# Mutating a nanobody against a ribonuclease P protein

The surface this nanobody covered was a patchwork of loop, strand and helix, with greasy side chains lying among charged ones. It belonged to the ribonuclease P protein component of Candidatus Schneideria nysicola.

The target: MKKFKFAKKLRLLNSKHFSFVLQKYKKFYTQEIMILWRLNMLEYPRIGFLISKKIIKKSHERNRIKRLIREHFRINYLTLPNIDFIIIVKKNIVDLNNHTIKEQLEIIWRRCRQYHILSLD

The starting nanobody: QVQLVETGGGLVQAGGSLRLSCAASGNSISTYSVGWYRQAPGKQRELVAAIDSDGYTIYADSVQGRFTISRDNAKNAVYLQMNSLTPEDTAVYFCNARKELSGSFGRYYSYWGQGTQVTVSS

Predicted structure:
């Protein structure tokens, strides 16, 4: 049995990846989550985080939020368009349980799934 | 509707150069992002290089410094200059043009060419 790991290709890993989004992005947000997003040139989506110490001071809370969102993305990414996402959160997200955070992620993924792709292979 | 045709592939010795062309017809691609992708037998297709409508370029790490993507909107074409080729560059090369639909979250047009074979011999 092979465990799936969150592949590095699905992550924004360096400043070039983040700058690609930050140069020319659109916004979408829920109550506690904002995304900056841009259509990429890959054949899969990517996700990255801008969750600063100023917003969430405790590192274990930042890591909990990142892990939860990455896991939910990992399960859902095959149905998402080829978009680079930068995740930004409000301070009060730490007060939400995992179920409530997942509900906000579902709103985001549902919006992404409204896409149409025209291919003339 | 956009049709894309790749040309410029062929057989070349290691260390050599090739220039691929992606010619578009049916509609202008000046507002599209255009990318070159490659697929070797038994492997997944991967991005090689891309250029957006503003001229911003992206390269795969494996080709950085050796390949150059450019666009010529007057000719409705995009080019890939490939220098210092190695056998690992052997693949079918495809171009793709993408354009985000305005007012829609994540929706886009996407058109693929038929591909051109590049073979690099040792």

Every structure and every effect on binding here was computed, and none was measured. Numbering runs sequentially along each chain, without an antibody scheme. Each candidate was made from the incumbent, the best design so far, and compared with it.

## Y to F at position 111

We began in the binder's CDR3, where Y111 rested against the target's L120. The mutation was predicted to be harmless but no help, so the incumbent stayed. F111 kept that contact, suggesting that the hydroxyl was dispensable.

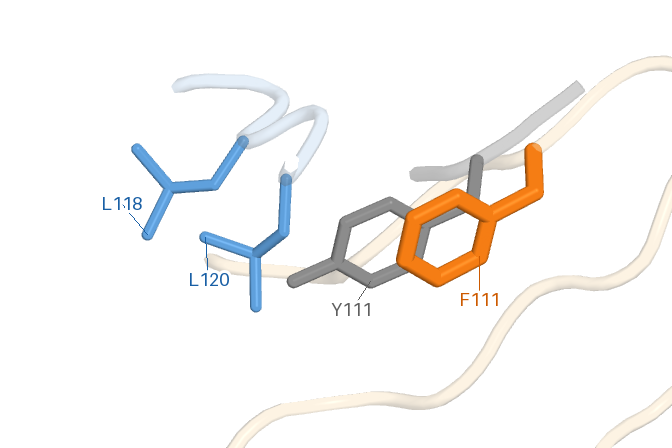
Y to F at position 111 beside target L118 and L120, with the old side chain gray, the new one orange and the target blue. Throughout, dashed lines are the polar contacts of just the one model drawn; the text counts only contacts that most of the models share.

## D to L at position 54, F to S at position 105

In CDR2, D54 formed a salt bridge with target K24, while F105 in CDR3 grazed target W37 and R111. The pair ranked far worse, and the binder could not be placed reliably. Losing the charge, the ring or both may have been responsible.

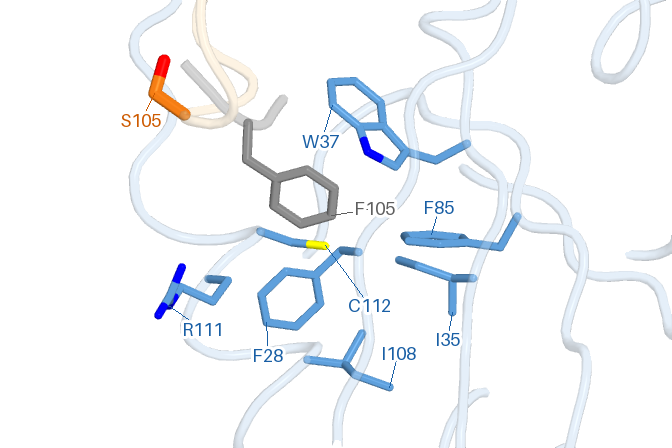
F to S at position 105, overlaid on the earlier pose, near target F28, W37 and R111.

## G to T at position 35, Y to R at position 111

CDR1's G35 lay just within reach of target M41, and Y111 leaned on target L120. This candidate was computed to be unfavorable, its pose uncertain. Threonine might have crowded the methionine, or arginine might have suited the leucine poorly.

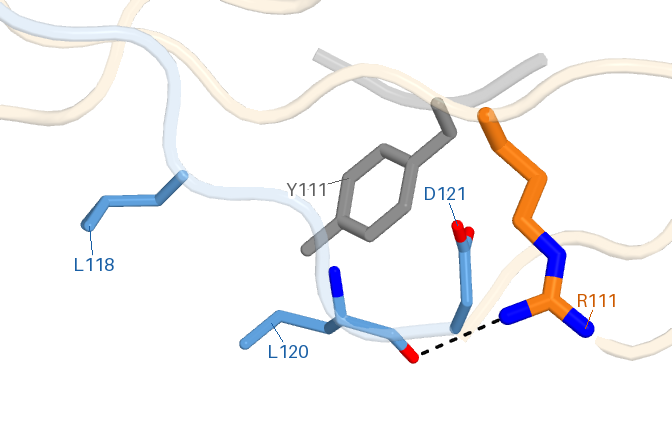
Y to R at position 111, with target L118, L120 and D121.

## R to P at position 98

R98 in CDR3 hydrogen-bonded to the backbone of target N40 and L42 and lay against M41. Proline was predicted to impair binding. No dependable pose emerged, plausibly because proline cannot donate those bonds.

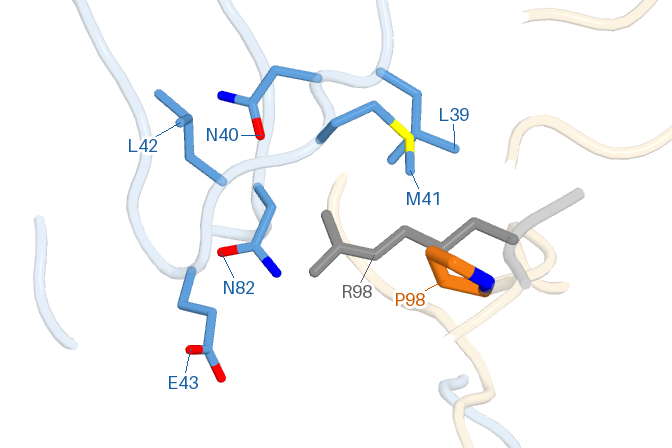
R to P at position 98, overlaid on the earlier pose, beside target N40, M41 and L42.

## S to T at position 33

The binder's S33, in CDR1, also sat against target M41. Adding just a methyl group was predicted to be very harmful. The placement became doubtful, so I can only infer that there was little room for a branched side chain.

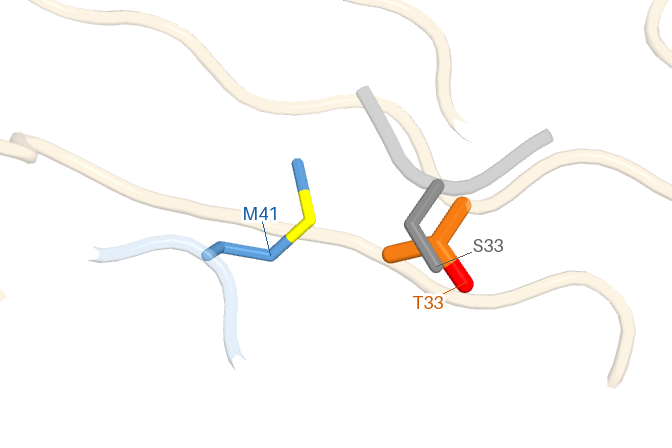
S to T at position 33, next to target M41.

## R to N at position 98

This mutation again replaced the arginine that held the target's N40 to L42 backbone. It ranked far worse, with no trustworthy pose. Asparagine can donate hydrogen bonds, but it probably lacked the reach.

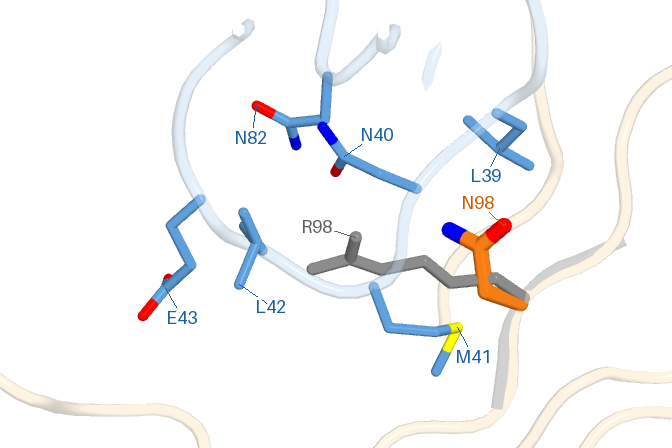
R to N at position 98, overlaid on the earlier pose, facing target N40 to L42.

## Y to T at position 56

Y56 in CDR2 lay against target Q23. Threonine was predicted to improve binding, and this candidate became the incumbent. T56 had no lasting contact. Elsewhere, binder E100 settled against target K26, and binder Y108 left target I117. Removing the ring may have let the binder reseat itself.

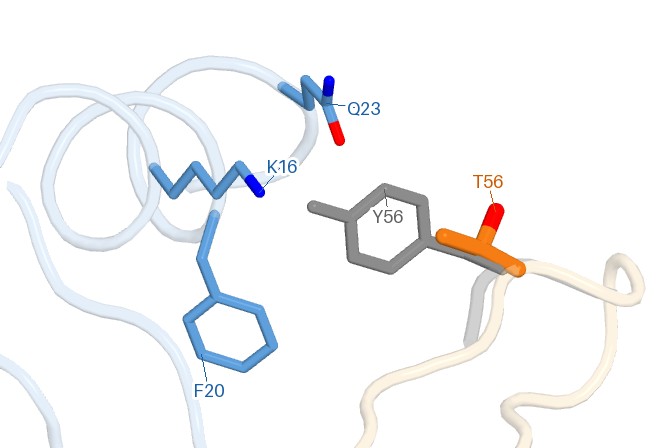
Y to T at position 56, with target K16, F20 and Q23.

## G to D at position 106

CDR3's G106 skimmed target W37, P81, I83 and C112. Aspartate was computed to be strongly unfavorable, leaving the pose unresolved. A charge would likely sit badly in those nonpolar surroundings, and the loop may also have needed glycine's flexibility.

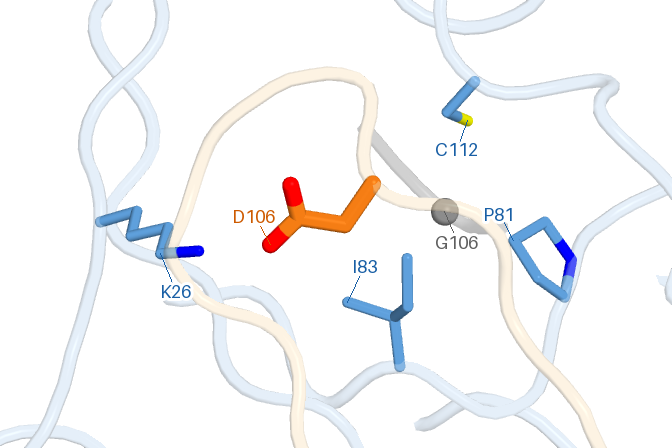
G to D at position 106, overlaid on the earlier pose, near target P81, I83 and C112.

## R to W at position 98

Here tryptophan replaced the arginine bonded to the target's N40 and L42. The predicted harm was severe, and no convincing pose remained. Like proline and asparagine, it presumably could not reproduce arginine's long reach and multiple hydrogen bond donors.

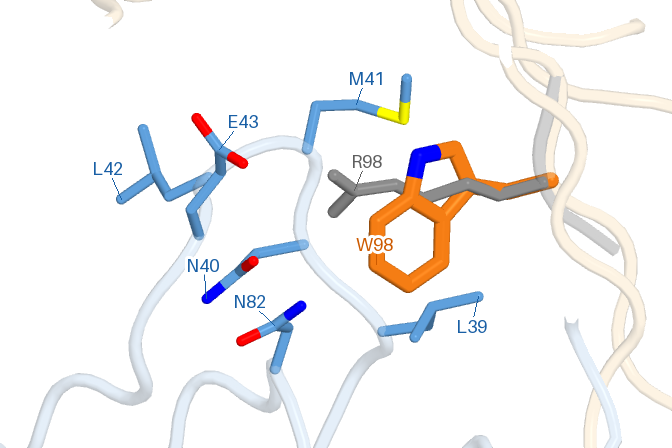
R to W at position 98, overlaid on the earlier pose, against target N40, M41 and L42.

## F to I at position 105

In the incumbent, the binder's F105 now nestled among target F28, I35, W37, F85, R111 and C112. Isoleucine ranked better and was carried forward. It kept F28, W37, R111 and C112 but gave up the others. Perhaps a more compact greasy side chain fitted this patch more comfortably.

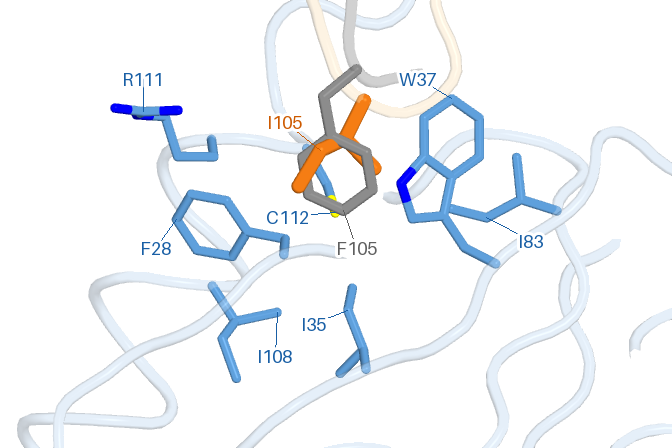
F to I at position 105, among target F28, W37, R111 and C112.

## I to E at position 58, I to F at position 105

I58 in CDR2 rested on target F20, and I105 occupied the patch around target W37. Together these mutations were predicted to be harmful. E58 lost F20 and F105 held only W37, although binder Y108 gained a backbone hydrogen bond with target L118. Phenylalanine had already ranked below isoleucine, so the glutamate's share remained unclear.

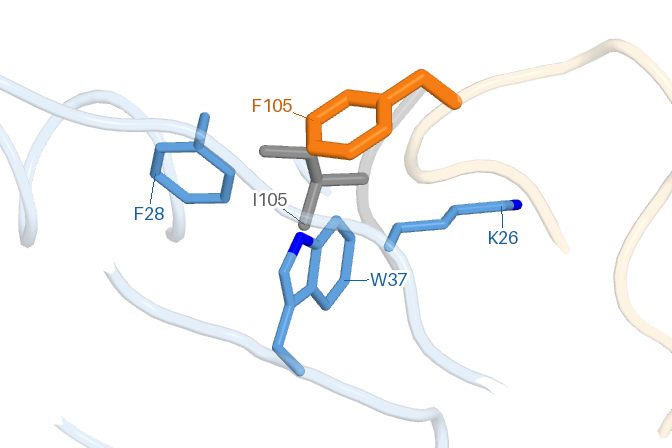
I to F at position 105, with the old binder overlaid on the new pose, near target K26, F28 and W37.

## D to N at position 52

CDR2's D52 made a salt bridge with target R38. Its neutral counterpart was predicted to impair binding greatly. N52 only brushed R38, and binder E100 lost its packing against target K26, while binder Y37 and R45 closed on target E43. Since the shape hardly changed, charge was the likely issue.

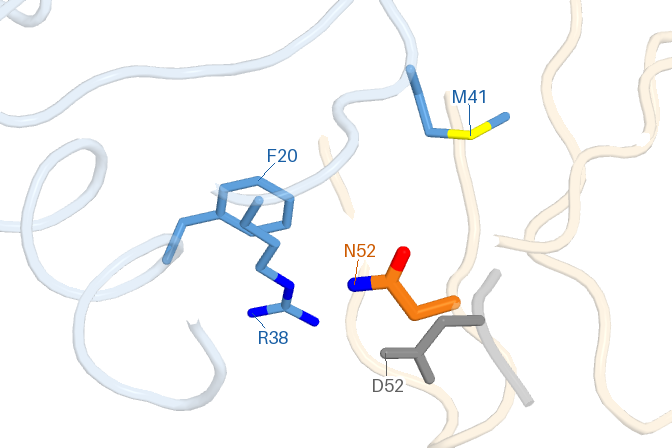
D to N at position 52, with target F20, R38 and M41.

## D to G at position 52

Glycine removed the same partner of target R38 altogether. The candidate ranked worse. G52 made no consistent contact, binder E100 lost packing against target K26 and W37, and binder Q44 gained a hydrogen bond to target K9. This again pointed to charge, though the contacts did not explain why glycine cost less than asparagine.

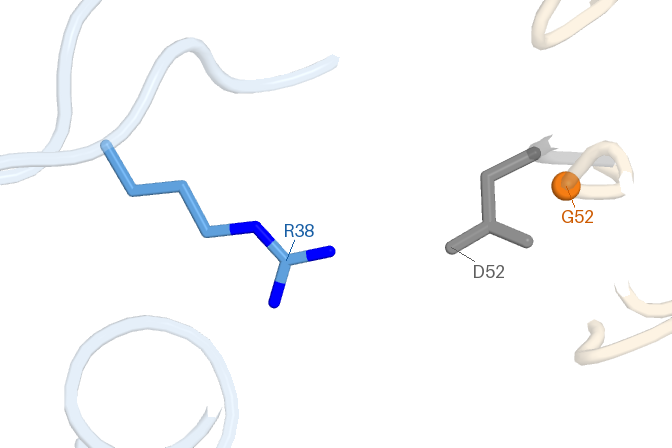
D to G at position 52, opposite target R38.

## S to G at position 104, Y to L at position 109

Within CDR3, S104 grazed target W37 and Y109 lay against target L118. The pair was computed to be favorable and became the incumbent. G104 lightly touched W37 and Y115, L109 held nothing consistently, and binder E100 lost its packing against target K26. These contacts did not explain the gain, and neither mutation was tested alone.

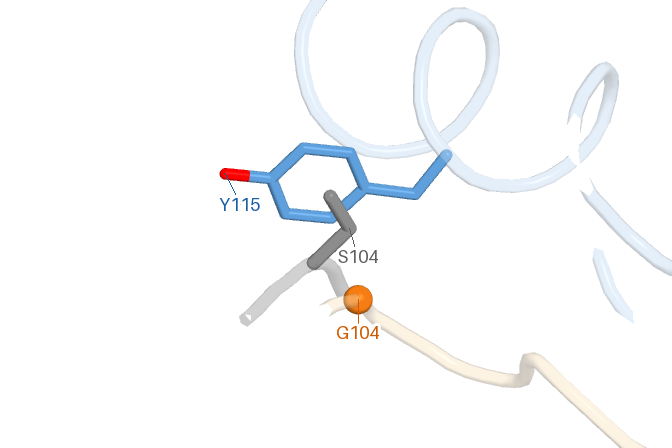
S to G at position 104, near target Y115.

## G to R at position 106, Y to N at position 108

The binder's G106 bordered target W37, L39, P81 and I83, while its Y108 leaned on L39 and hydrogen-bonded to N82. This candidate ranked far worse and had no reliable placement. Crowding by arginine, loss of the tyrosine ring or both could have been the cause.

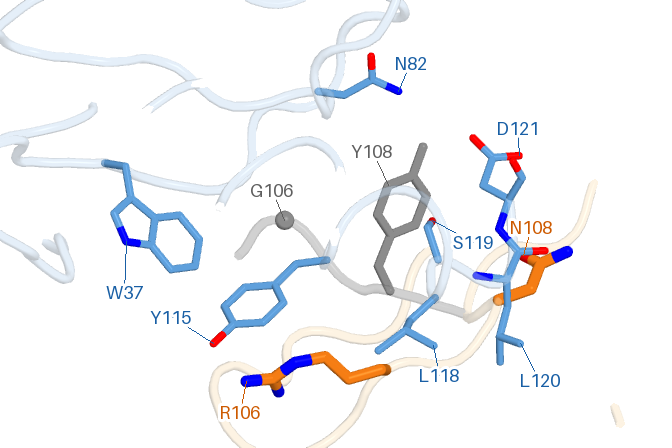
G to R at position 106 and Y to N at position 108, overlaid on the earlier pose, near target W37, N82 and Y115.

## L to D at position 101, R to G at position 107

In CDR3, L101 had no regular target partner, and R107 just reached target S119. The pair was predicted to impair binding. D101 remained unengaged, and G107 brushed Y115 and S119. Binder R98 and E100 gained contacts with target L39, and binder I105 traded target Y115 for I35. The cause was unclear, though the loop's shape may have changed.

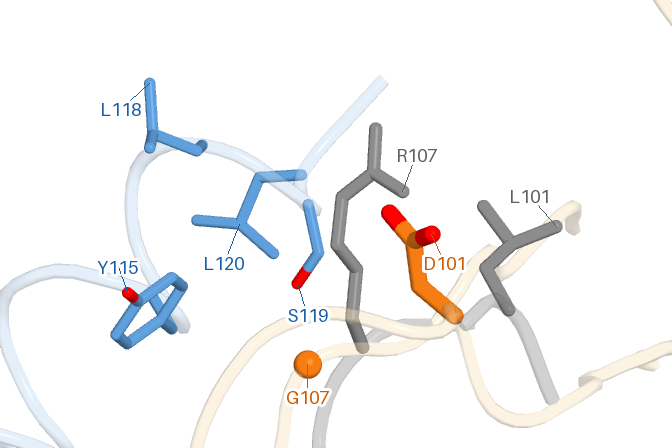
L to D at position 101 and R to G at position 107, with target Y115, L118, S119 and L120.

## T56, G104, I105 and L109 together

The best design carried Y to T at position 56, S to G at position 104, F to I at position 105 and Y to L at position 109. It ranked far better than the start, with a confidently predicted interface.

Its sequence: QVQLVETGGGLVQAGGSLRLSCAASGNSISTYSVGWYRQAPGKQRELVAAIDSDGTTIYADSVQGRFTISRDNAKNAVYLQMNSLTPEDTAVYFCNARKELSGGIGRYLSYWGQGTQVTVSS

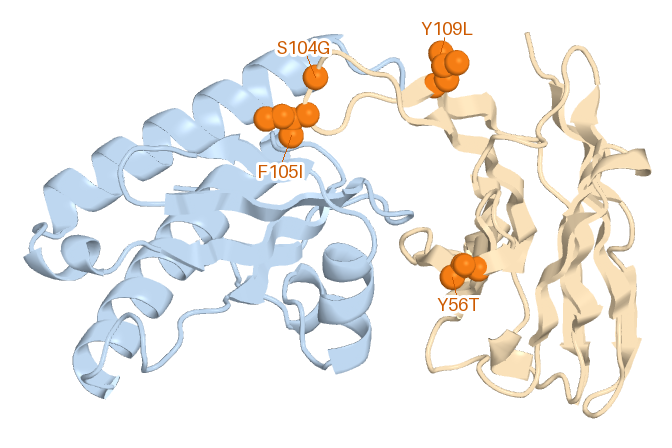
The final complex, with the target pale blue, the binder pale orange and the mutated side chains as orange spheres.

So what did this target want? The predictions favored a close fit around its M41, supplied by binder S33, Y37, L47 and A50, with R98 bonding to the neighboring backbone. They favored a compact hydrophobic residue at binder position 105 against target F28, W37, C112 and Y115, and glycine at 106. Binder I58 covered target F20, and Y108 engaged L39 and N82, though neither was tested alone.

The modelled charges were complementary, with binder R45 meeting target E43 and binder E100 meeting target K26. Aspartate was preferred at binder position 52, although its bridge to R38 was not among the final contacts.

The predictions argued against replacing the binder's R98, branching at 33, neutralizing 52 or putting a charge at 106. They also favored giving up some contacts, as when the tyrosine at 56 yielded to a smaller threonine.